Side-chain replacements in a nanobody designed against KaiB

The target was the bacterial circadian clock protein KaiB: MRVTMASPRAAGAEIWELRLYVADRSPNCLLALANLEDACEKYLAGRYQLEVVDLQKDPRRAADDQILAVPTLVRRLPEPVRKVVGDLSDTDRLLAGLQLRRIDGAT

The starting nanobody, numbered sequentially along its chain, was: QVQLVESGGGLVQAGGSLRLSCAASGFTGSIYLAHWYRQAPGKEREWVAAIDVEDGITHYADSVKGRFTISRDNAKNTVYLQMNSLKPEDTAVYYCNVLAPYSPSIGRFYWGQGTQVTVSS

Co-folded model of the target and the binder:
């Protein structure tokens, strides 16, 4: 489900910086990307930048965030840095790992 | 039990050649990506080469391009580093590092214990 327009740029000038580390032929990396894009459009529409790093094409990049497994999602901004490992199929775990809160259900 | 065992290191004269092997055992599936790294005394670990194990596409550090060749033998589950035209600055412990299945949804990087290469002038 794609959200067409959340908020242009008014309040949340904060842009989330996300990296998804993959290796093209390792398990579930395509699934992780699809799950991440879906979650980002639902909860972060207009407020994120996503870089996908393919460690088979650029093997040196694994050291940038000390990557030990793939797929691994790294939230670089907002600080502190957070990591989520796996195919990101559990939306609640993904949101918790990124410290995203539902606007209505937030504590 | 998952293991990576490097071998083929040793003492060699400058200009010589060595072939390193990295034998992988205990993995439940195919290795996806293999690297060689090296670390000289007092220096940071340095990436040397990588191979995509399925399609054979290779990548090299500039310092070794044209002299080193990474390859694989999938039947033996082994990755190689052919090192030609060796120089004293190639002296290091060489480490194998592979990306391989850990679970149905996760690949993990594994390290070997290293093999010493010493190039004398």
């Amino acid at each position: 489900m794609r959200v067409t327009m959340a908020s242009p740029r008014a309040a949340g000038a904060e842009i989330w910086e996300l990296r998804l580390y993959v290796a093209d032929r390792s398990p579930n990396c395509l699934l992780a990307l699809a799950n991440l894009e879906d979650a980002c459009e639902k909860y972060l529409a207009g407020r994120y930048q996503l870089e996908v790093v393919d460690l088979q094409k650029d093997p040196r990049r694994a050291a940038d965030d000390q990557i030990l497994a793939v797929p691994t999602l790294v939230r670089r901004l907002p600080e502190p840095v957070r990591k989520v490992v796996g195919d990101l199929s559990d939306t609640d775990r993904l949101l918790a790992g990124l410290q995203l809160r539902r606007i209505d259900g937030a504590t | 039990q998952v293991q990576l065992v490097e071998s083929g290191g040793g003492l060699v004269q400058a200009g010589g050649s060595l072939r390193l092997s990295c034998a992988a055992s205990g993995f439940t599936g195919s290795i996806y990506l293999a690297h060689w790294y090296r670390q000289a005394p007092g220096k940071e670990r340095e990436w040397v080469a990588a191979i995509d194990v399925e399609d054979g596409i290779t990548h090299y550090a500039d310092s070794v391009k044209g002299r080193f060749t990474i390859s694989r033998d999938n039947a033996k589950n082994t990755v190689y580093l052919q090192m030609n035209s060796l120089k004293p600055e190639d002296t290091a412990v060489y480490y194998c590092n592979v990306l391989a299945p850990y679970s149905p949804s996760i690949g993990r990087f594994y390290w070997g214990q290293g093999t010493q290469v010493t190039v004398s002038s």

All structures here were computed rather than measured, so every effect on binding is a prediction.

The first variant put alanine in place of Gly107, in the nanobody's CDR3 loop, and predicted binding was essentially unchanged. Both residues made a backbone-to-backbone hydrogen bond with KaiB's Val70. Such a bond needs no side chain, and the added methyl group was apparently tolerated. The starting design remained the current lead.

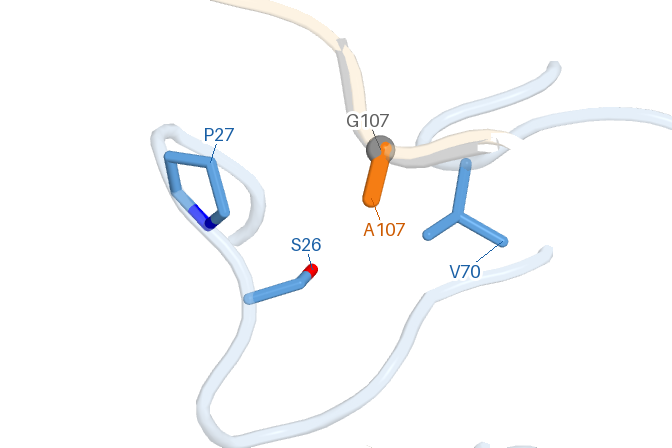
Alanine (orange) in place of Gly107 (gray), with KaiB's Ser26, Pro27 and Val70 in blue. Throughout, dashed lines are the polar contacts of just the one model drawn; the text counts only contacts that most of the models share.

Leucine in place of Gly107 was predicted to bind more weakly. The variant could not be placed reliably on the target. A bulky, branched side chain may have made it harder for the backbone to approach KaiB's Val70.

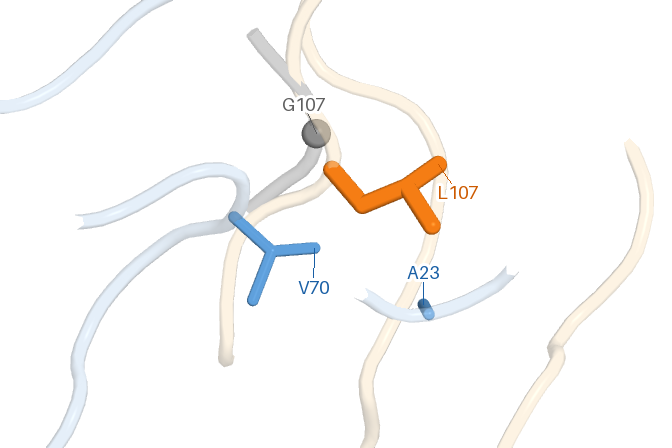
Leucine in place of Gly107, with KaiB's Ala23 and Val70.

Tyrosine in place of Leu99, also in CDR3, brought a large predicted loss. The leucine had rested against KaiB's Val70, a natural pairing of aliphatic side chains. The variant's binding geometry was uncertain, but a long, rigid aromatic group plausibly did not fit that space.

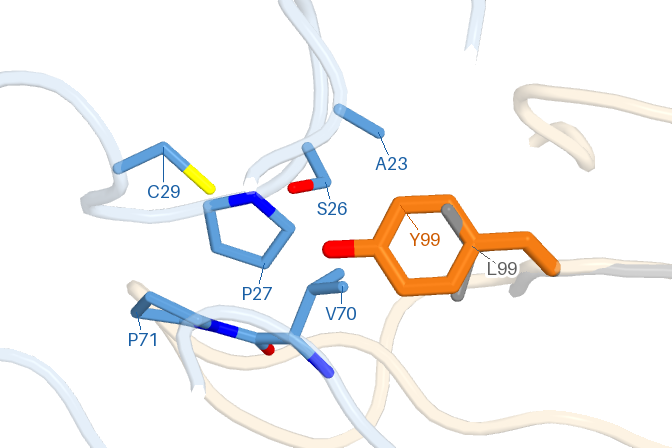
Tyrosine in place of Leu99, overlaid on the earlier pose, with KaiB's Ala23, Ser26, Val70 and Pro71.

In CDR1, leucine in place of Tyr32 was expected to reduce affinity. The tyrosine had only grazed KaiB's Gln56, and the variant had no dependable pose. So light a contact did not explain the loss.

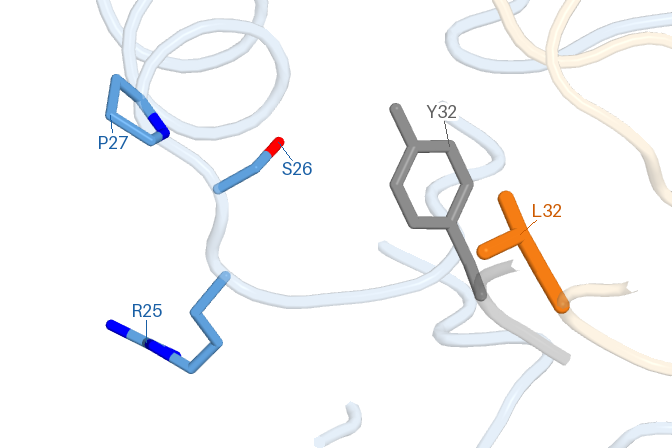
Leucine in place of Tyr32, with KaiB's Arg25, Ser26 and Pro27.

The next variant combined arginine in place of Asp52, in CDR2, with valine in place of Phe109, in CDR3. It was predicted to destabilize the complex severely. Asp52 had formed a salt bridge with KaiB's Arg25 and a hydrogen bond with Gln56. Phe109 had lain against the target's Leu55, Ile67 and Leu68, bonding to Leu68 backbone to backbone. Charge repulsion or lost hydrophobic contact could each have contributed, but no clear pose emerged and the effects could not be separated.

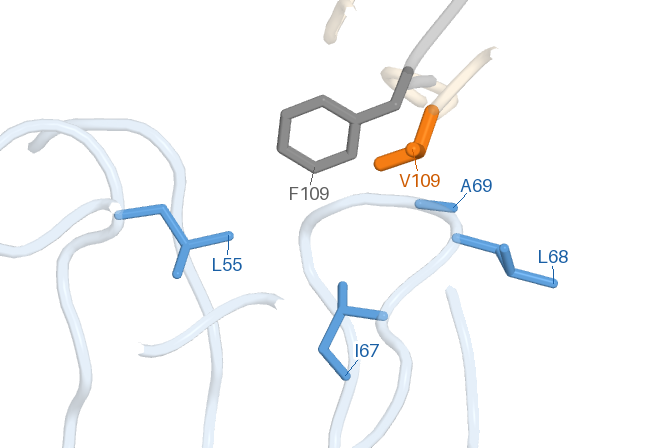
Valine in place of Phe109, with KaiB's Leu55, Ile67, Leu68 and Ala69.

Histidine in place of Ile106, in CDR3, was disfavored by the calculation. The isoleucine had covered KaiB's Val85, a strand residue, and the adjacent Gly86. The new arrangement was uncertain, though a polar ring was probably a poorer partner for this nonpolar surface.

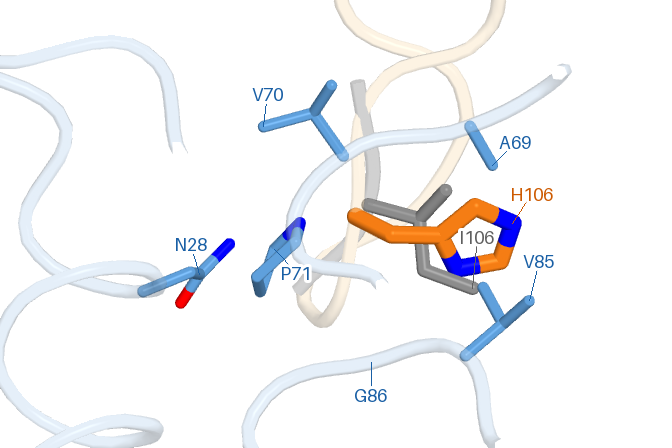
Histidine in place of Ile106, with KaiB's Val70, Pro71, Val85 and Gly86.

With isoleucine in place of Phe109, the nanobody was predicted to bind far more weakly, and its position on the target was unresolved. Isoleucine is hydrophobic too, so that property alone was evidently insufficient. The reach and flat face of the phenyl ring probably mattered for spanning KaiB's Leu55, Ile67 and Leu68.

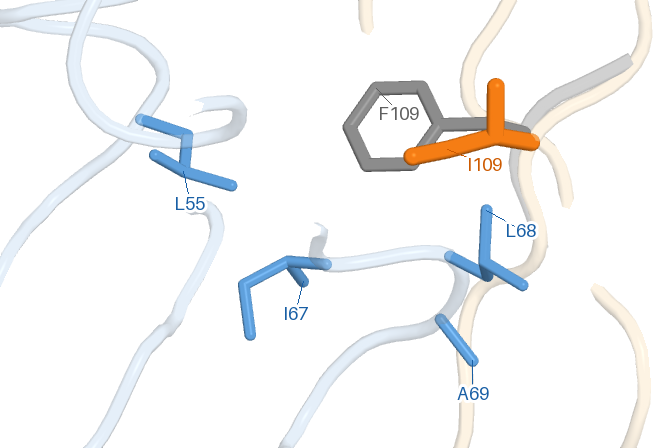
Isoleucine in place of Phe109, overlaid on the earlier pose, with KaiB's Leu55, Ile67 and Leu68.

Phenylalanine in place of His35, in CDR1, together with methionine in place of Gly107, left predicted affinity about the same. The pose, however, changed. His35 had touched KaiB's Pro59, whereas Phe35 met its Ala34. Met107 lay against the target's Val52, and its backbone bonded there instead of to Val70. This did not show that either replacement suited the original site, and neither was kept.

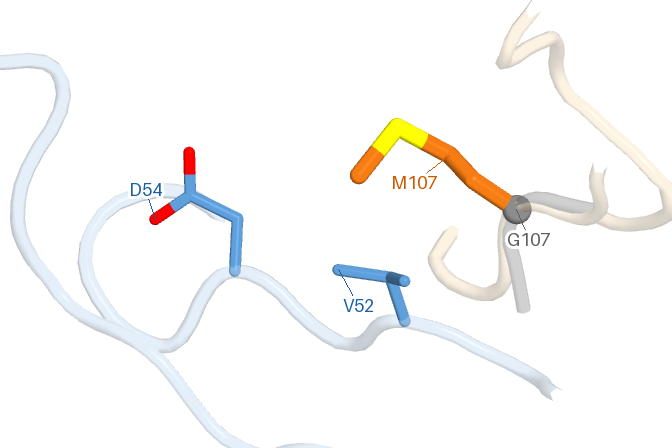
Methionine in place of Gly107, with the earlier nanobody overlaid on the new pose, near KaiB's Val52 and Asp54.

Within CDR3, glycine in place of Ser105 was paired with isoleucine in place of Phe109, for a large predicted loss. The serine had only brushed KaiB's Asn28, Val70, Pro71 and Asp87, and the variant lacked a trustworthy pose. Ile109 had been similarly costly alone, so losing the phenyl ring was enough to account for the result.

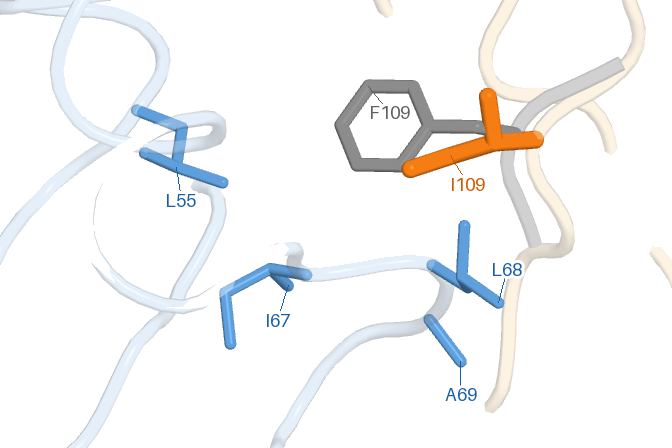
Isoleucine in place of Phe109, overlaid on the earlier pose, with KaiB's Leu55, Ile67, Leu68 and Ala69.

The calculation strongly disfavored phenylalanine in place of Leu99 combined with valine in place of Phe109. No convincing arrangement was found. Possible crowding beside KaiB's Val70 and reduced coverage of its Leu55, Ile67 and Leu68 both fitted the earlier results, but neither could be singled out.

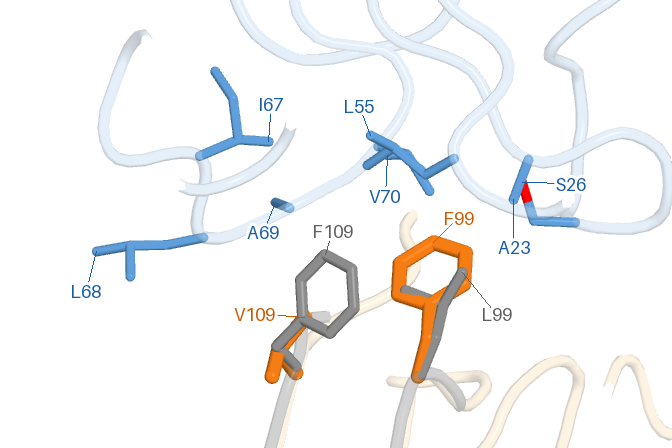
Phenylalanine in place of Leu99 and valine in place of Phe109, overlaid on the earlier pose, with KaiB's Leu55, Ile67, Leu68 and Val70.

Valine in place of Leu33, in CDR1, was expected to reduce affinity sharply. The leucine had nestled against KaiB's Leu55. Valine is a carbon shorter and branches closer to the backbone, so it may have failed to reach that partner, although its placement was uncertain.

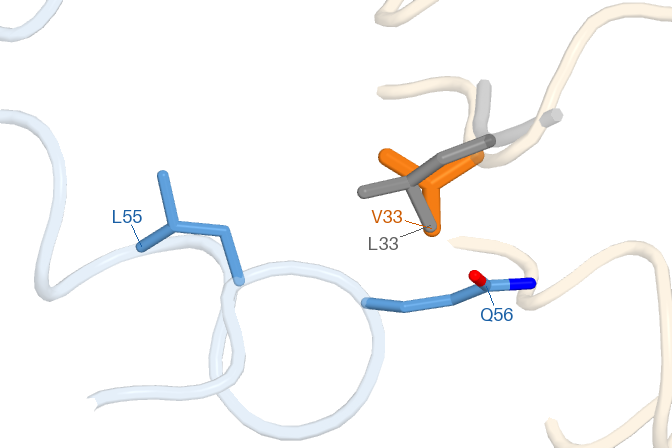
Valine in place of Leu33, with KaiB's Leu55 and Gln56.

Threonine in place of Val53, in CDR2, along with alanine in place of Gly107, was predicted to stabilize the complex. Neither residue at position 53 touched the target consistently, and Ala107 kept the backbone bond to KaiB's Val70, so the contacts did not explain the gain. Alanine alone had been neutral, which pointed to the threonine or to the combination. Both replacements were carried forward as the current lead.

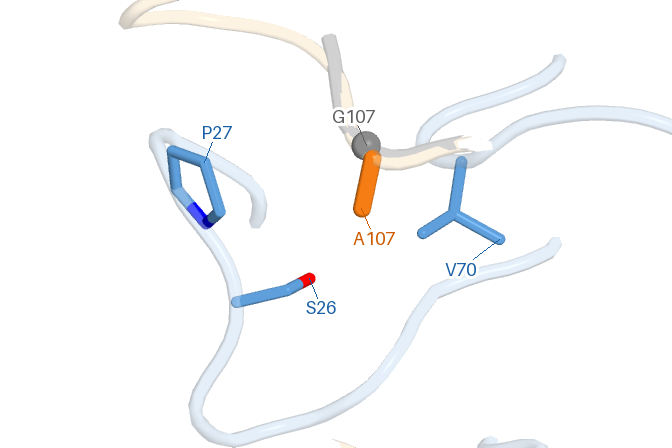
Alanine in place of Gly107, with KaiB's Ser26, Pro27 and Val70.

On that background, threonine in place of Asp52 gave a predicted gain. The aspartate had paired with KaiB's Arg25 and rested against Gln56, while threonine kept only the Gln56 contact. Giving up a salt bridge need not be costly, because a charged group pays to shed its water at an interface. A small neutral residue may also have eased repulsion from the nanobody's own Glu54 and Asp55. This variant became the current lead.

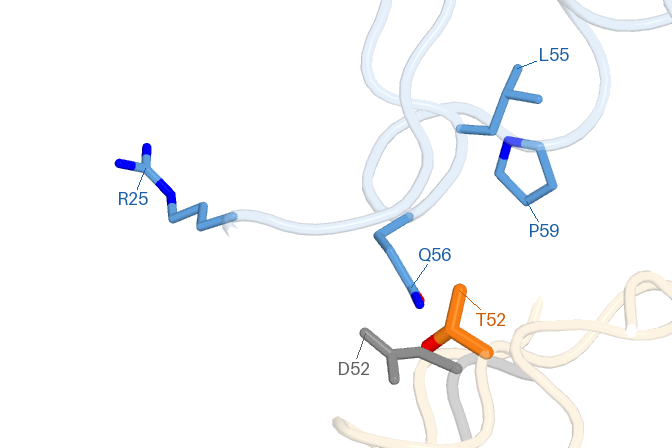
Threonine in place of Asp52, with KaiB's Arg25, Leu55, Gln56 and Pro59.

Histidine in place of Phe109 was predicted to destabilize the complex greatly. In the current lead, the phenyl ring touched KaiB's Ala62 as well as Leu55, Ile67 and Leu68. The variant had no well-defined pose, suggesting that a smaller, polar ring could not serve this hydrophobic patch.

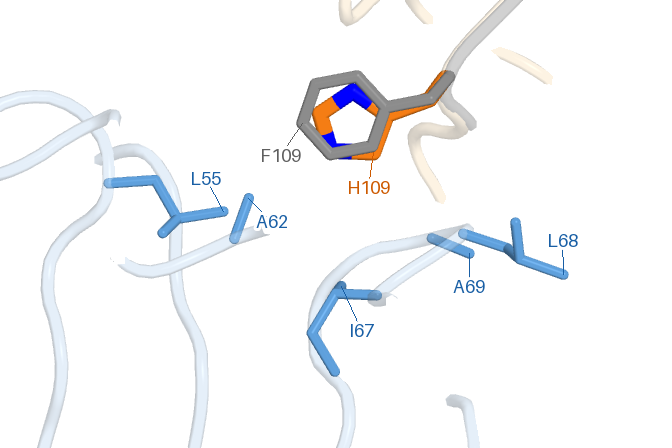
Histidine in place of Phe109, with KaiB's Leu55, Ala62, Ile67 and Leu68.

A variant with histidine in place of Thr52 and phenylalanine in place of Ala107 was predicted to bind much more weakly. The small residues had sat against KaiB's Gln56 and bonded through the backbone to Val70, respectively. Either ring might have crowded its site, but the pose was unreliable and the cause remained open.

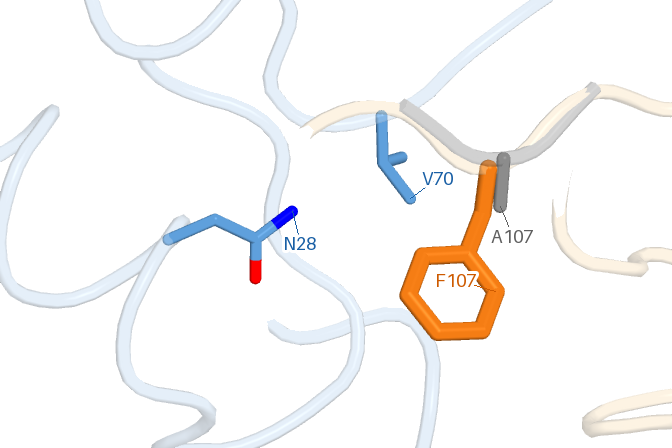
Phenylalanine in place of Ala107, with KaiB's Asn28 and Val70.

Tyrosine in place of Leu33 produced a steep predicted loss. In the current lead, this leucine contacted both Leu55 and Pro59 of KaiB, and the variant could not be positioned with confidence. Since the smaller valine had also fared badly, the site appeared to require a close match in shape.

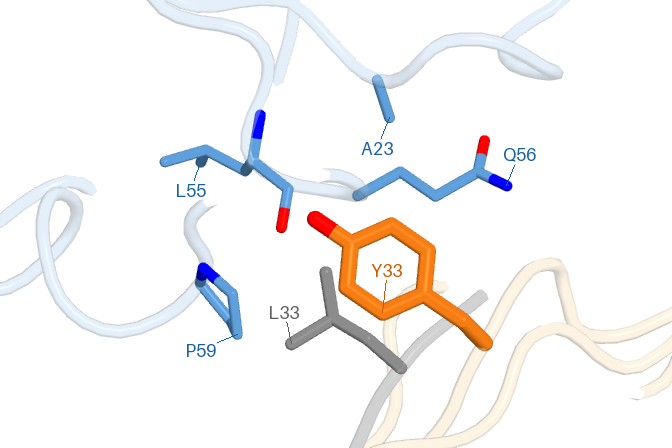
Tyrosine in place of Leu33, with KaiB's Ala23, Leu55, Gln56 and Pro59.

Glycine in place of Ala100, in CDR3, made no appreciable difference to predicted binding. Neither residue maintained contact with the target, so removing the methyl group probably cost the interface little. The alanine stayed.

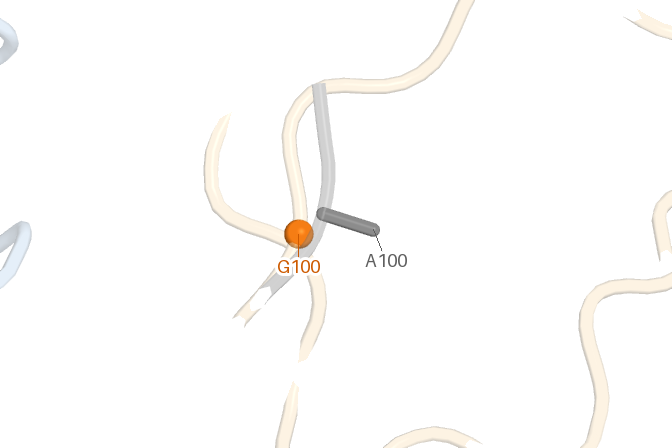
Glycine in place of Ala100, with no KaiB residue close enough to be drawn.

Tryptophan in place of Leu33, together with tyrosine in place of Ser105, was strongly disfavored by the calculation, and no stable placement emerged. Tryptophan may have overfilled the space by KaiB's Leu55 and Pro59, in keeping with the result for Tyr33. Added bulk where the serine had skimmed the target could also have contributed.

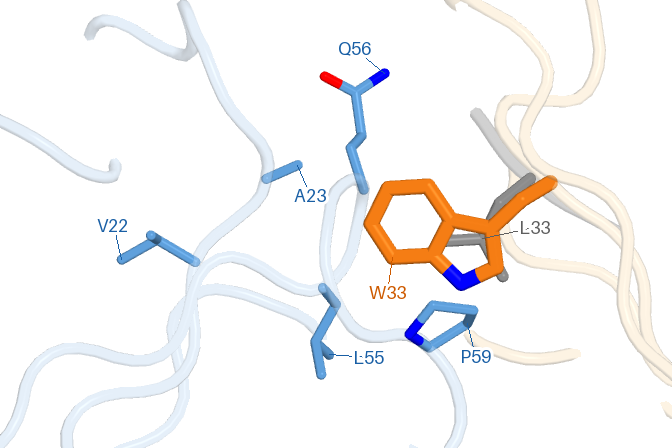
Tryptophan in place of Leu33, with KaiB's Val22, Leu55, Gln56 and Pro59.

Glycine in place of Ser105, this time alone, was predicted to be about neutral. It kept faint contacts with KaiB's Asn28, Val70 and Pro71 and lost the one with Asp87. Elsewhere, the nanobody's His35 gained a hydrogen bond to the backbone of the target's Pro59, without a net predicted benefit. The serine side chain seemed dispensable, but the current lead was unchanged.

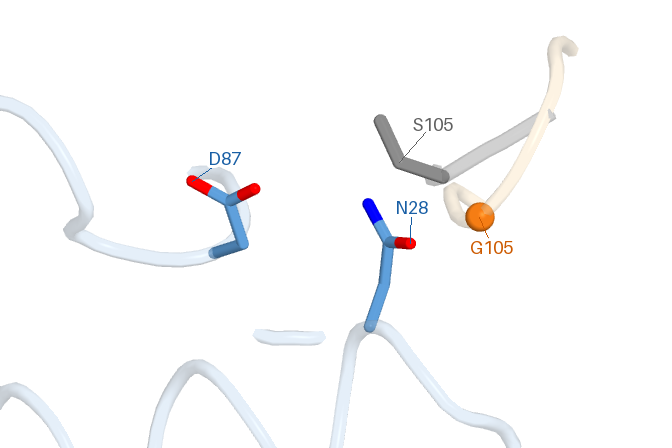
Glycine in place of Ser105, with KaiB's Asn28 and Asp87.

The best design overall carried threonine in place of both Asp52 and Val53, and alanine in place of Gly107. It was predicted to bind far more tightly than the starting nanobody, with moderate confidence in the modeled interface. Its sequence was: QVQLVESGGGLVQAGGSLRLSCAASGFTGSIYLAHWYRQAPGKEREWVAAITTEDGITHYADSVKGRFTISRDNAKNTVYLQMNSLKPEDTAVYYCNVLAPYSPSIARFYWGQGTQVTVSS

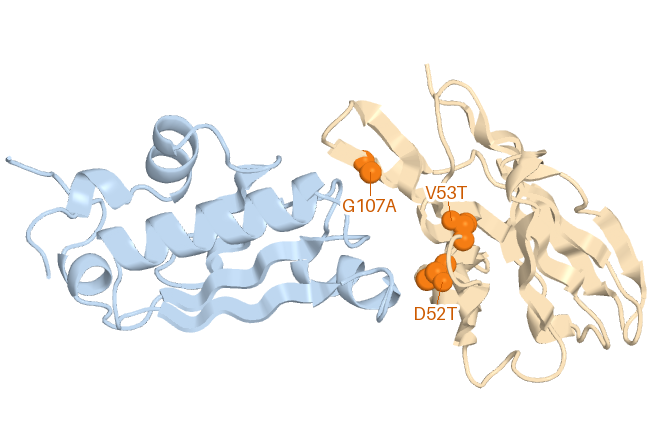
The final complex, with KaiB in pale blue, the nanobody in pale orange and the side chains that differ from the start as orange spheres.

Taken together, the predictions favored closely fitted hydrophobic side chains against a surface of KaiB made largely of loops. The nanobody's Phe109 covered the target's Leu55, Ala62, Ile67 and Leu68, while Leu33 met Leu55 and Pro59, Leu99 met Val70, and Ile106 met Val85 and Gly86. Every variant that altered one of these positions was disfavored. The calculation argued against smaller or polar residues at 109, shorter or aromatic ones at 33, aromatic ones at 99, and histidine at 106.

Backbone hydrogen bonds joined the nanobody's Ala107 to KaiB's Val70, Phe109 to Leu68, and Tyr32 to Gln56. Glycine or alanine suited position 107, where larger residues came with a predicted loss or a different pose, and tyrosine was preferred to leucine at 32. The nanobody's His35, Ala50 and His59 surrounded the target's Pro59, with Trp47 against Arg60 and Arg108 against Ala69, though none of these was tested alone. At position 52, beside KaiB's Gln56, the predictions favored a small, neutral threonine over a salt-bridging aspartate. Thr53 accompanied a predicted gain without steady contact of its own, and positions 100 and 105 tolerated glycine without benefiting from it.